# Fitting a minibinder to a ribosomal-protein-alanine N-acetyltransferase

How does a small protein grip a surface where nonpolar side chains lie among charged ones? Covering nonpolar atoms releases water and generally favors binding, but taking water away from a charge is costly unless a suitable partner replaces it. A 66-residue minibinder faces this problem on a ribosomal-protein-alanine N-acetyltransferase from Hyphomicrobiales, at a site that mixes valine, alanine and proline with arginines and acidic residues.

Target sequence: MSPLFASRPPVCRPLSVADADAAAAIHAEGFARGWPAGDLESLILDASVVADGCFSAGWLGGLVGFALSRAAGDEAEILSICVRRSEQGRGVGAALLGRHLARVGQRGARQLFLEVEEGNAAAIALYRRFGFQDVGRRKSYYHKPGGGVLDALVMRRPLG

Starting binder sequence: DDLEFHFDVTEDEDAKKYLGIIKGFMGFYKAILDEDPEGNKEAQMAMVILRKMRDAVEKSYEESQQ

Here is the predicted structure of the unmutated complex.
Amino acid sequence: MSPLFASRPPVCRPLSVADADAAAAIHAEGFARGWPAGDLESLILDASVVADGCFSAGWLGGLVGFALSRAAGDEAEILSICVRRSEQGRGVGAALLGRHLARVGQRGARQLFLEVEEGNAAAIALYRRFGFQDVGRRKSYYHKPGGGVLDALVMRRPLG
Amino acid sequence: DDLEFHFDVTEDEDAKKYLGIIKGFMGFYKAILDEDPEGNKEAQMAMVILRKMRDAVEKSYEESQQ
């Protein structure tokens, strides 16, 4: 039964420098040291960076997630992929990643790498669904709030 | 060249006035960039400059309140 207020799917498009403040706010939700808007502005303007955002539909729609990757020759690396905490679990990450992979591939990259905390099961599951595979591990990379450490999982996906 | 802006803003009303003007222009260029995120280089540069001006005014005011 469809509710009266069924949500509309997000619309993804390239980021512009006008999105830098919103992107910084989203980044700060997920990291103790969020990137400032000026750093995001610089990345958005960098010719080697592919920058995509997803926006909520509707009258006051705003940025709900973004992805940044640096492409150099045949290789690219995800610098950051973030979804606003209130919008997680609603398919935004999948929509964003699908669009972003196509755009990175259009730049000529033949493979895309990322690193992810081993405890982030939801992100790892999403990446595997999109064809990323484990190719390495960095020991003692992430620090847990209780004083323990977690490894970083390195994943790779072929493009094109 | 990096552009740096130096403001000497100590009063709430001056800060509100400058920020209101800057944010108004940022809203104008945001509308342009929402329609053409990568293609309008003049709007991109205007936004870069306006953000730097906003940050400088905010920093000057915050420092005067310490």

All structures and binding outcomes here are computed predictions about the interface, untested by experiment.

The binder meets the target with two helices and the loop between them. Each step edits the reference, meaning the best design so far, which at first is the starting sequence.

## The contact faces of the two helices

What happens when D34G removes a side chain from the binder's first helix? Predicted binding is weaker. In the reference, D34 forms a salt bridge with target R13 while lying near the like charge of target D19. Glycine would relieve that repulsion, but it cannot form the bridge and tends to loosen helices. The variant has no reliable modelled position on the target, so we can only infer that these costs outweigh the relief.

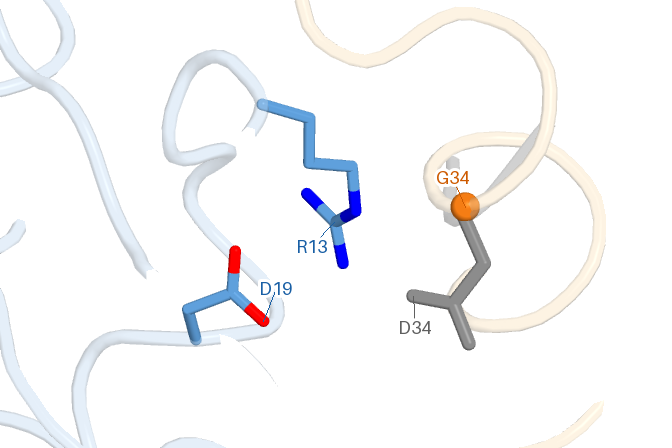
Binder edit D34G beside target R13 and D19, with the old side chain in gray, the new residue in orange and target residues in blue. Throughout, dashed lines are the polar contacts of just the one model drawn; the discussion ignores those that don't recur across predictions.

How does M47L, in the second helix, compare with the reference? It makes predicted binding far weaker. Binder M47 rests against target V17 and A18, a small nonpolar patch, whereas the leucine variant cannot be placed with confidence. Both side chains are hydrophobic, which suggests a problem of shape: leucine's forked pair of methyl groups may fit this patch poorly.

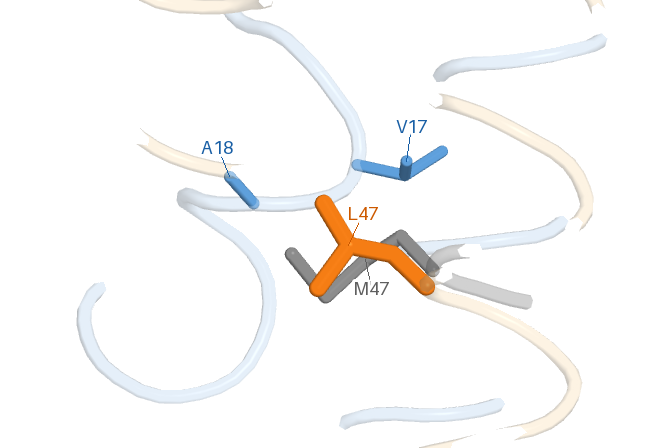
Binder edit M47L with target V17 and A18.

One turn along that helix, what does R51K do? Predicted binding becomes much weaker. Binder R51 makes salt bridges with target D21 and E41 and donates a hydrogen bond to the backbone of target V17. Lysine keeps the charge but replaces a broad, flat guanidinium group with a compact amine. That geometry may matter, although the modelled complex is too uncertain to show what lysine touches.

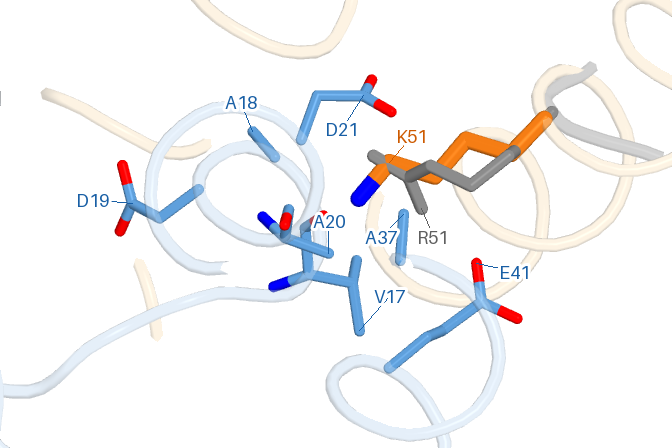
Binder edit R51K laid onto the reference pose, with target V17, A18, D19, A20, D21, A37 and E41.

Back on the first helix, what if D34E lengthens the acidic side chain by one carbon? The result is far weaker predicted binding, with no dependable pose. Glutamate could in principle pair with target R13 as aspartate does, but its extra reach might misalign that pair or bring it closer to target D19. Together with the glycine variant, this suggests that both charge and length count here.

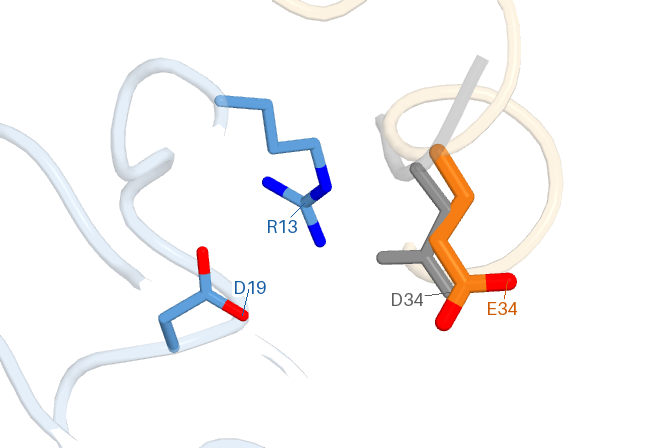
Binder edit D34E overlaid on the reference pose, next to target R13 and D19.

How does the second helix take V48H? Predicted binding is much weaker than for the reference. Binder V48 lies against target E41, and histidine could conceivably offer that acid a hydrogen bond. No trustworthy arrangement emerges to support the idea, however. The ring may need more room than the compact valine does.

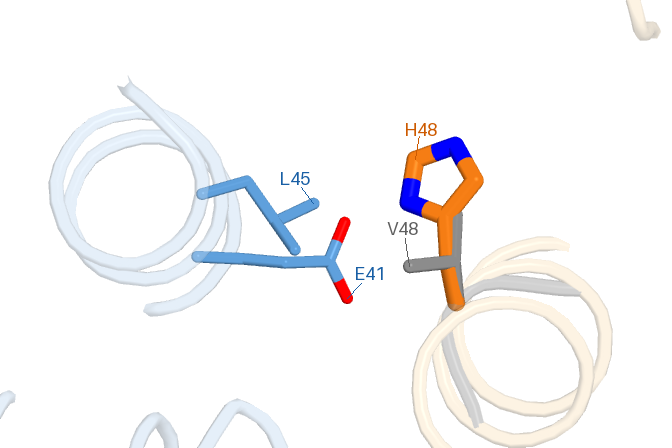
Binder edit V48H placed on the reference pose, with target E41 and L45.

What about V48L, which puts a different hydrocarbon at the same position? This too gives far weaker predicted binding and leaves the binder's placement unresolved. Leucine is nonpolar and usually suits a helix better than valine, so neither polarity nor helix preference readily explains the result. Limited space beside target E41 would account for both leucine and histidine.

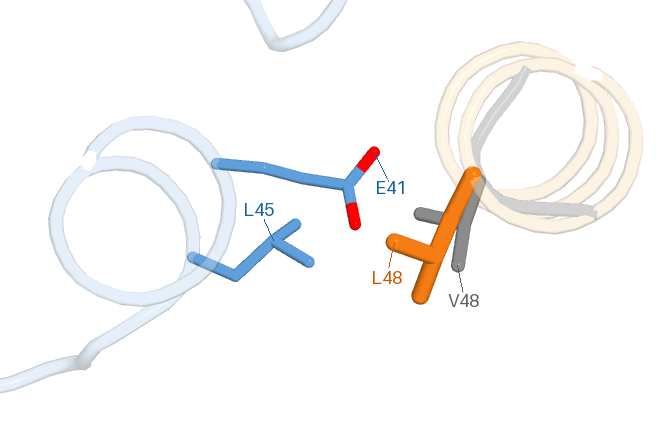
Binder edit V48L superimposed on the reference pose, near target E41 and L45.

What follows when R51I trades a charged side chain for a nonpolar one? Binding is predicted to be far weaker, and no convincing complex forms in the model. Isoleucine can reproduce neither arginine's salt bridges to target D21 and E41 nor its hydrogen bond to the target backbone. Since lysine also fares poorly, the position probably depends on arginine's shape and reach as well as its charge.

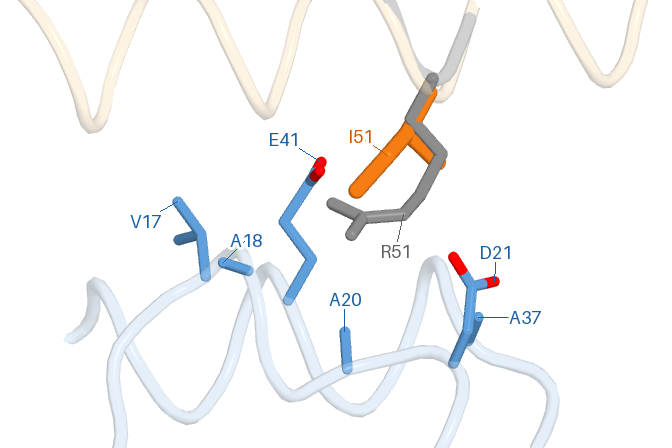
Binder edit R51I laid onto the reference pose, among target V17, A18, A20, D21, A37 and E41.

## The loop and the helix that follows it

The starting design is still the reference, so how does it respond to P37N in the loop? Its predicted binding gets weaker. Binder P37 nestles against target R13, P14 and S16, while the asparagine variant has no pose firm enough to interpret. Proline supplies a nonpolar ring and restricts the backbone, and the more flexible, polar asparagine may give up both advantages.

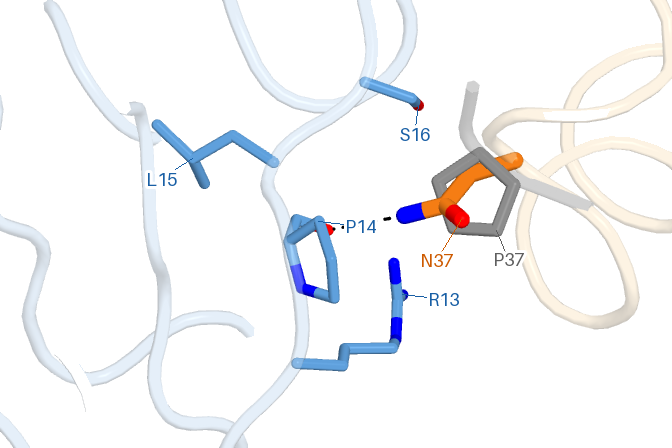
Binder edit P37N with target R13, P14, L15 and S16.

Where does P37Q, with its longer amide side chain, stand? It also has weaker predicted binding than the reference. Glutamine reaches farther than asparagine, but the docking is again uncertain, and nothing shows it replacing proline's contacts around target P14. Both results fit the idea that this loop benefits from a compact, rigid residue.

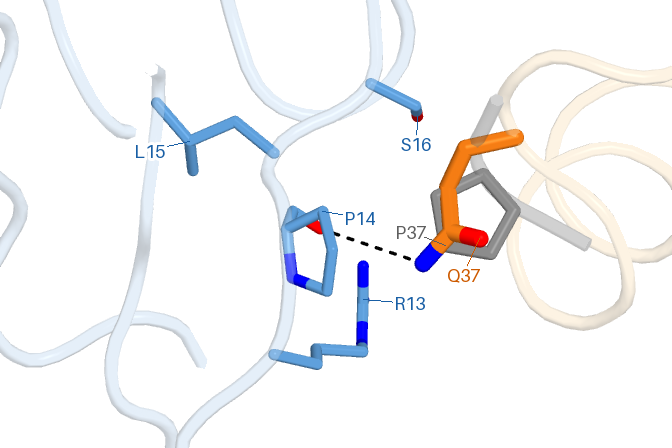
Binder edit P37Q alongside target R13, P14, L15 and S16.

In the second helix, what is the effect of V48Y? Predicted binding comes out far weaker. Tyrosine puts a large aromatic ring where valine meets target E41, and the binder no longer settles into a credible position. Histidine, leucine and tyrosine differ in chemistry but are all larger than valine, making crowding the simplest inference.

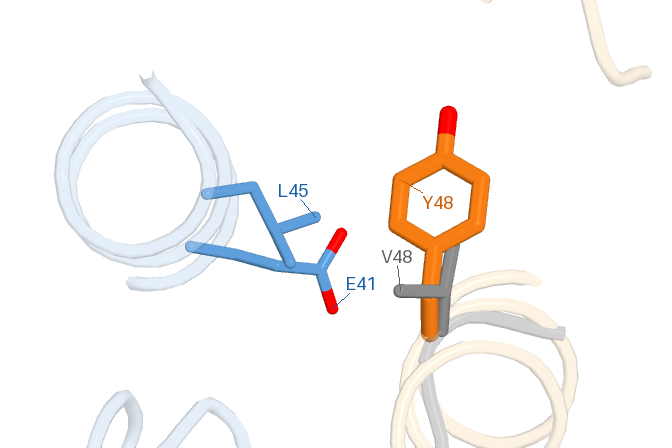
Binder edit V48Y overlaid on the reference pose, with target E41 and L45.

One turn earlier in that helix, what does Q44A do? It makes predicted binding far stronger, and this variant becomes the reference. Binder Q44 leans on target V17, whereas A44 only grazes target V17 and L45. Binder P37 also loses its contact with target S16, so added contact does not explain the gain. Alanine favors helices, and it may also spare the interface from fitting a bulkier, polar amide against nonpolar target residues.

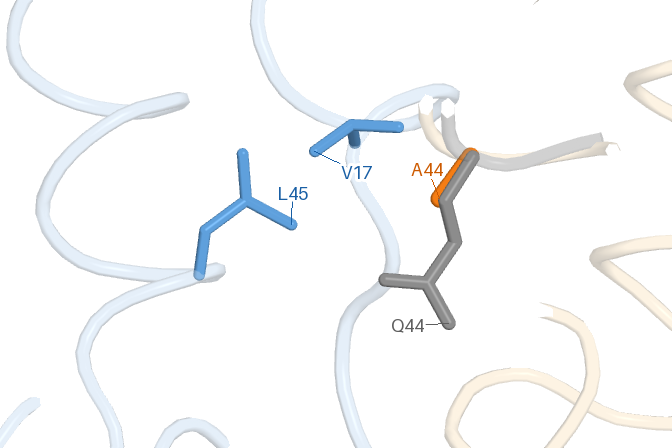
Binder edit Q44A beside target V17 and L45.

## Helix positions on and off the contact face

With A44 in place, how does K17L in the binder's first helix fare? Predicted binding is stronger, and the edit is carried forward. Neither lysine nor leucine at this binder position keeps a steady contact with the target, so the contacts offer no explanation. Leucine might stabilize the binder's own fold, or the change in overall charge might help.

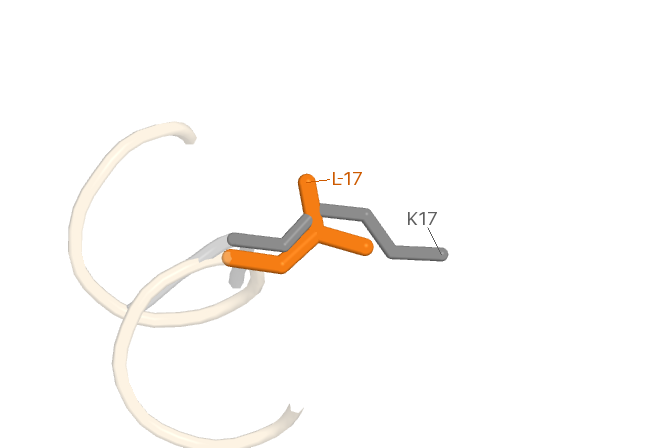
Binder edit K17L, with no target residue near enough to be drawn.

What happens when M47H is added to Q44A + K17L? The step yields stronger predicted binding, so H47 joins the reference. Histidine covers target V17 and A18, just as methionine does. Meanwhile, binder R51 loses its hydrogen bond to the backbone of target V17 and its salt bridge with target D21, which leaves the gain unexplained by contacts alone. A flat ring may suit this patch better than leucine's fork, though M47L is an edit to a different reference.

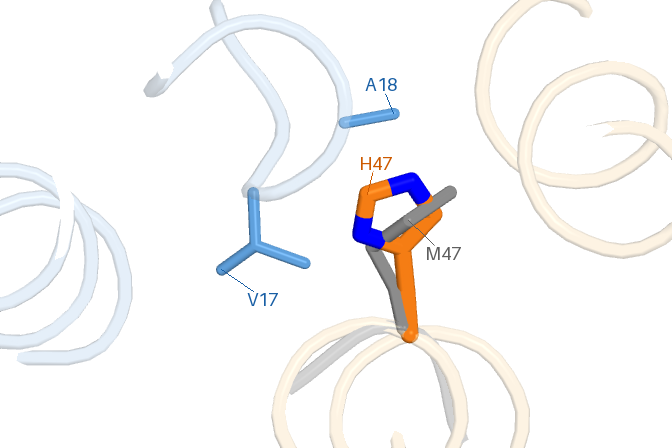
Binder edit M47H with target V17 and A18.

How does R51K behave in this new setting? Once more, predicted binding is far weaker, and arginine stays. In the reference, binder R51 pairs only with target E41, while K51 forms salt bridges with both D21 and E41. Elsewhere, binder H47 loses contact with target V17, and binder K30 is no longer near the like charge of target R13.

The charge pairing looks more favorable on paper, which shows why salt bridges alone are a poor guide. The lost packing may matter more, and arginine's shape may help hold this helix against the target.

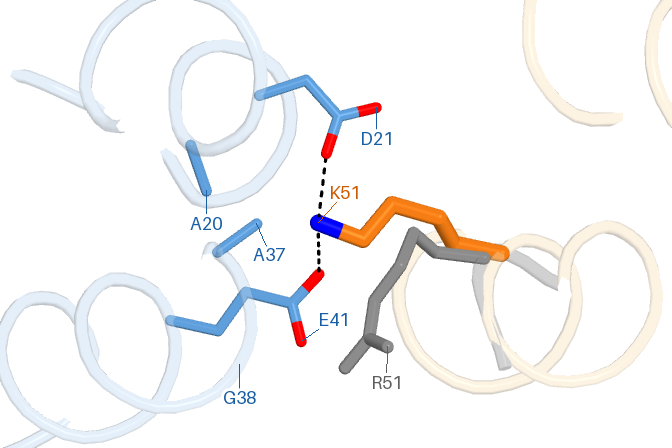
Binder edit R51K among target A20, D21, A37, G38 and E41.

## The first helix and the adjoining loop

What does L33Y do near the end of the first helix? It leaves predicted binding much weaker. Binder L33 fits against target S16 and A18, whereas the tyrosine variant cannot be docked with any certainty. Those target side chains are small, so the binder probably approaches the target backbone closely here, leaving little room for a long, rigid ring.

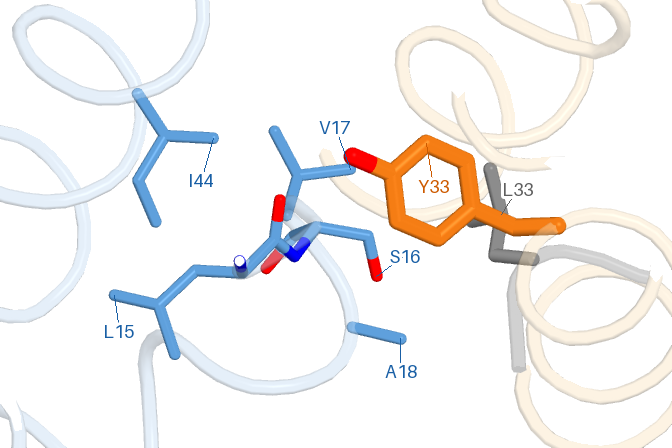
Binder edit L33Y placed on the reference pose, with target L15, S16, V17, A18 and I44.

In the loop, how does E38Y compare? Predicted binding is weaker, so the reference keeps its glutamate. Binder E38 touches target P14 and forms a salt bridge with target R103. Tyrosine preserves the P14 contact and makes a hydrogen bond to R103 instead. The partners are the same, but a neutral hydroxyl probably complements the positive arginine less well than a carboxylate does.

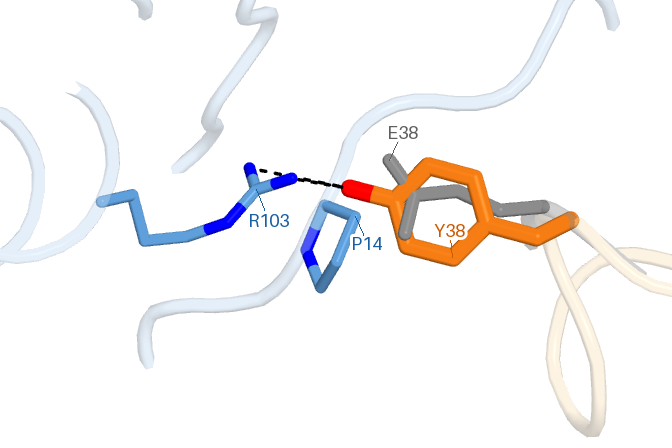
Binder edit E38Y with target P14 and R103.

And what of L33F, which brings an aromatic ring without the hydroxyl? Far weaker predicted binding follows, and leucine is retained. The model offers no secure placement to compare with leucine's fit on target S16 and A18. Because phenylalanine and tyrosine both fare so poorly, their shared ring is a likelier cause than tyrosine's polar tip.

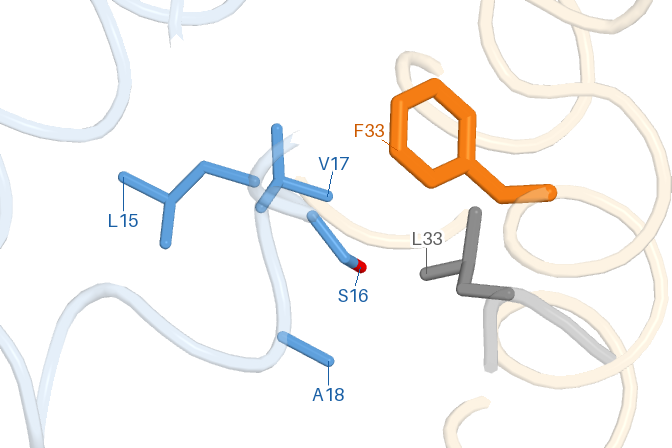
Binder edit L33F beside target L15, S16, V17 and A18.

## The interface as a whole

The best design in the series carries K17L + Q44A + M47H. Its predicted binding is far stronger than that of the starting design, and its interface is modelled with confidence.

Its sequence: DDLEFHFDVTEDEDAKLYLGIIKGFMGFYKAILDEDPEGNKEAAMAHVILRKMRDAVEKSYEESQQ

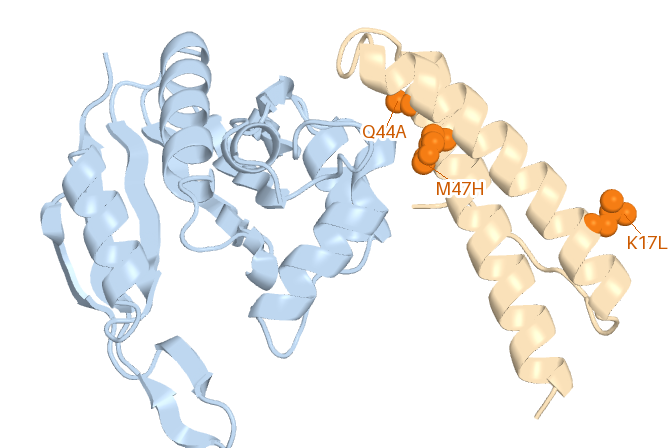
The whole final complex, with the target in pale blue, the binder in pale orange and the side chains that differ from the start as orange spheres.

So what does this target want from a binder? Around target S16, V17 and A18, the predictions favor closely sized side chains: leucine at binder position 33, histidine at 47 and valine at 48, with a small alanine nearby at 44. They also favor leucine over lysine at binder position 17, which has no steady target contact.

Around that center, the favored design pairs binder D34 with target R13, binder E38 with target R103, and binder R51 with target E41, while binder P37 sets a rigid ring against target P14. Binder R54 pairs with target D21 and binder K30 rests on target A18, though no step tests either position.

The predictions argue against aromatic rings at binder position 33, larger side chains at 48, leucine at 47 and amides at 37. They also disfavor removing the charges at 34, 38 and 51. Even swaps that preserve charge, D34E and R51K, make predicted binding far weaker, so the preference appears to be for a short acid at 34 and for arginine itself at 51.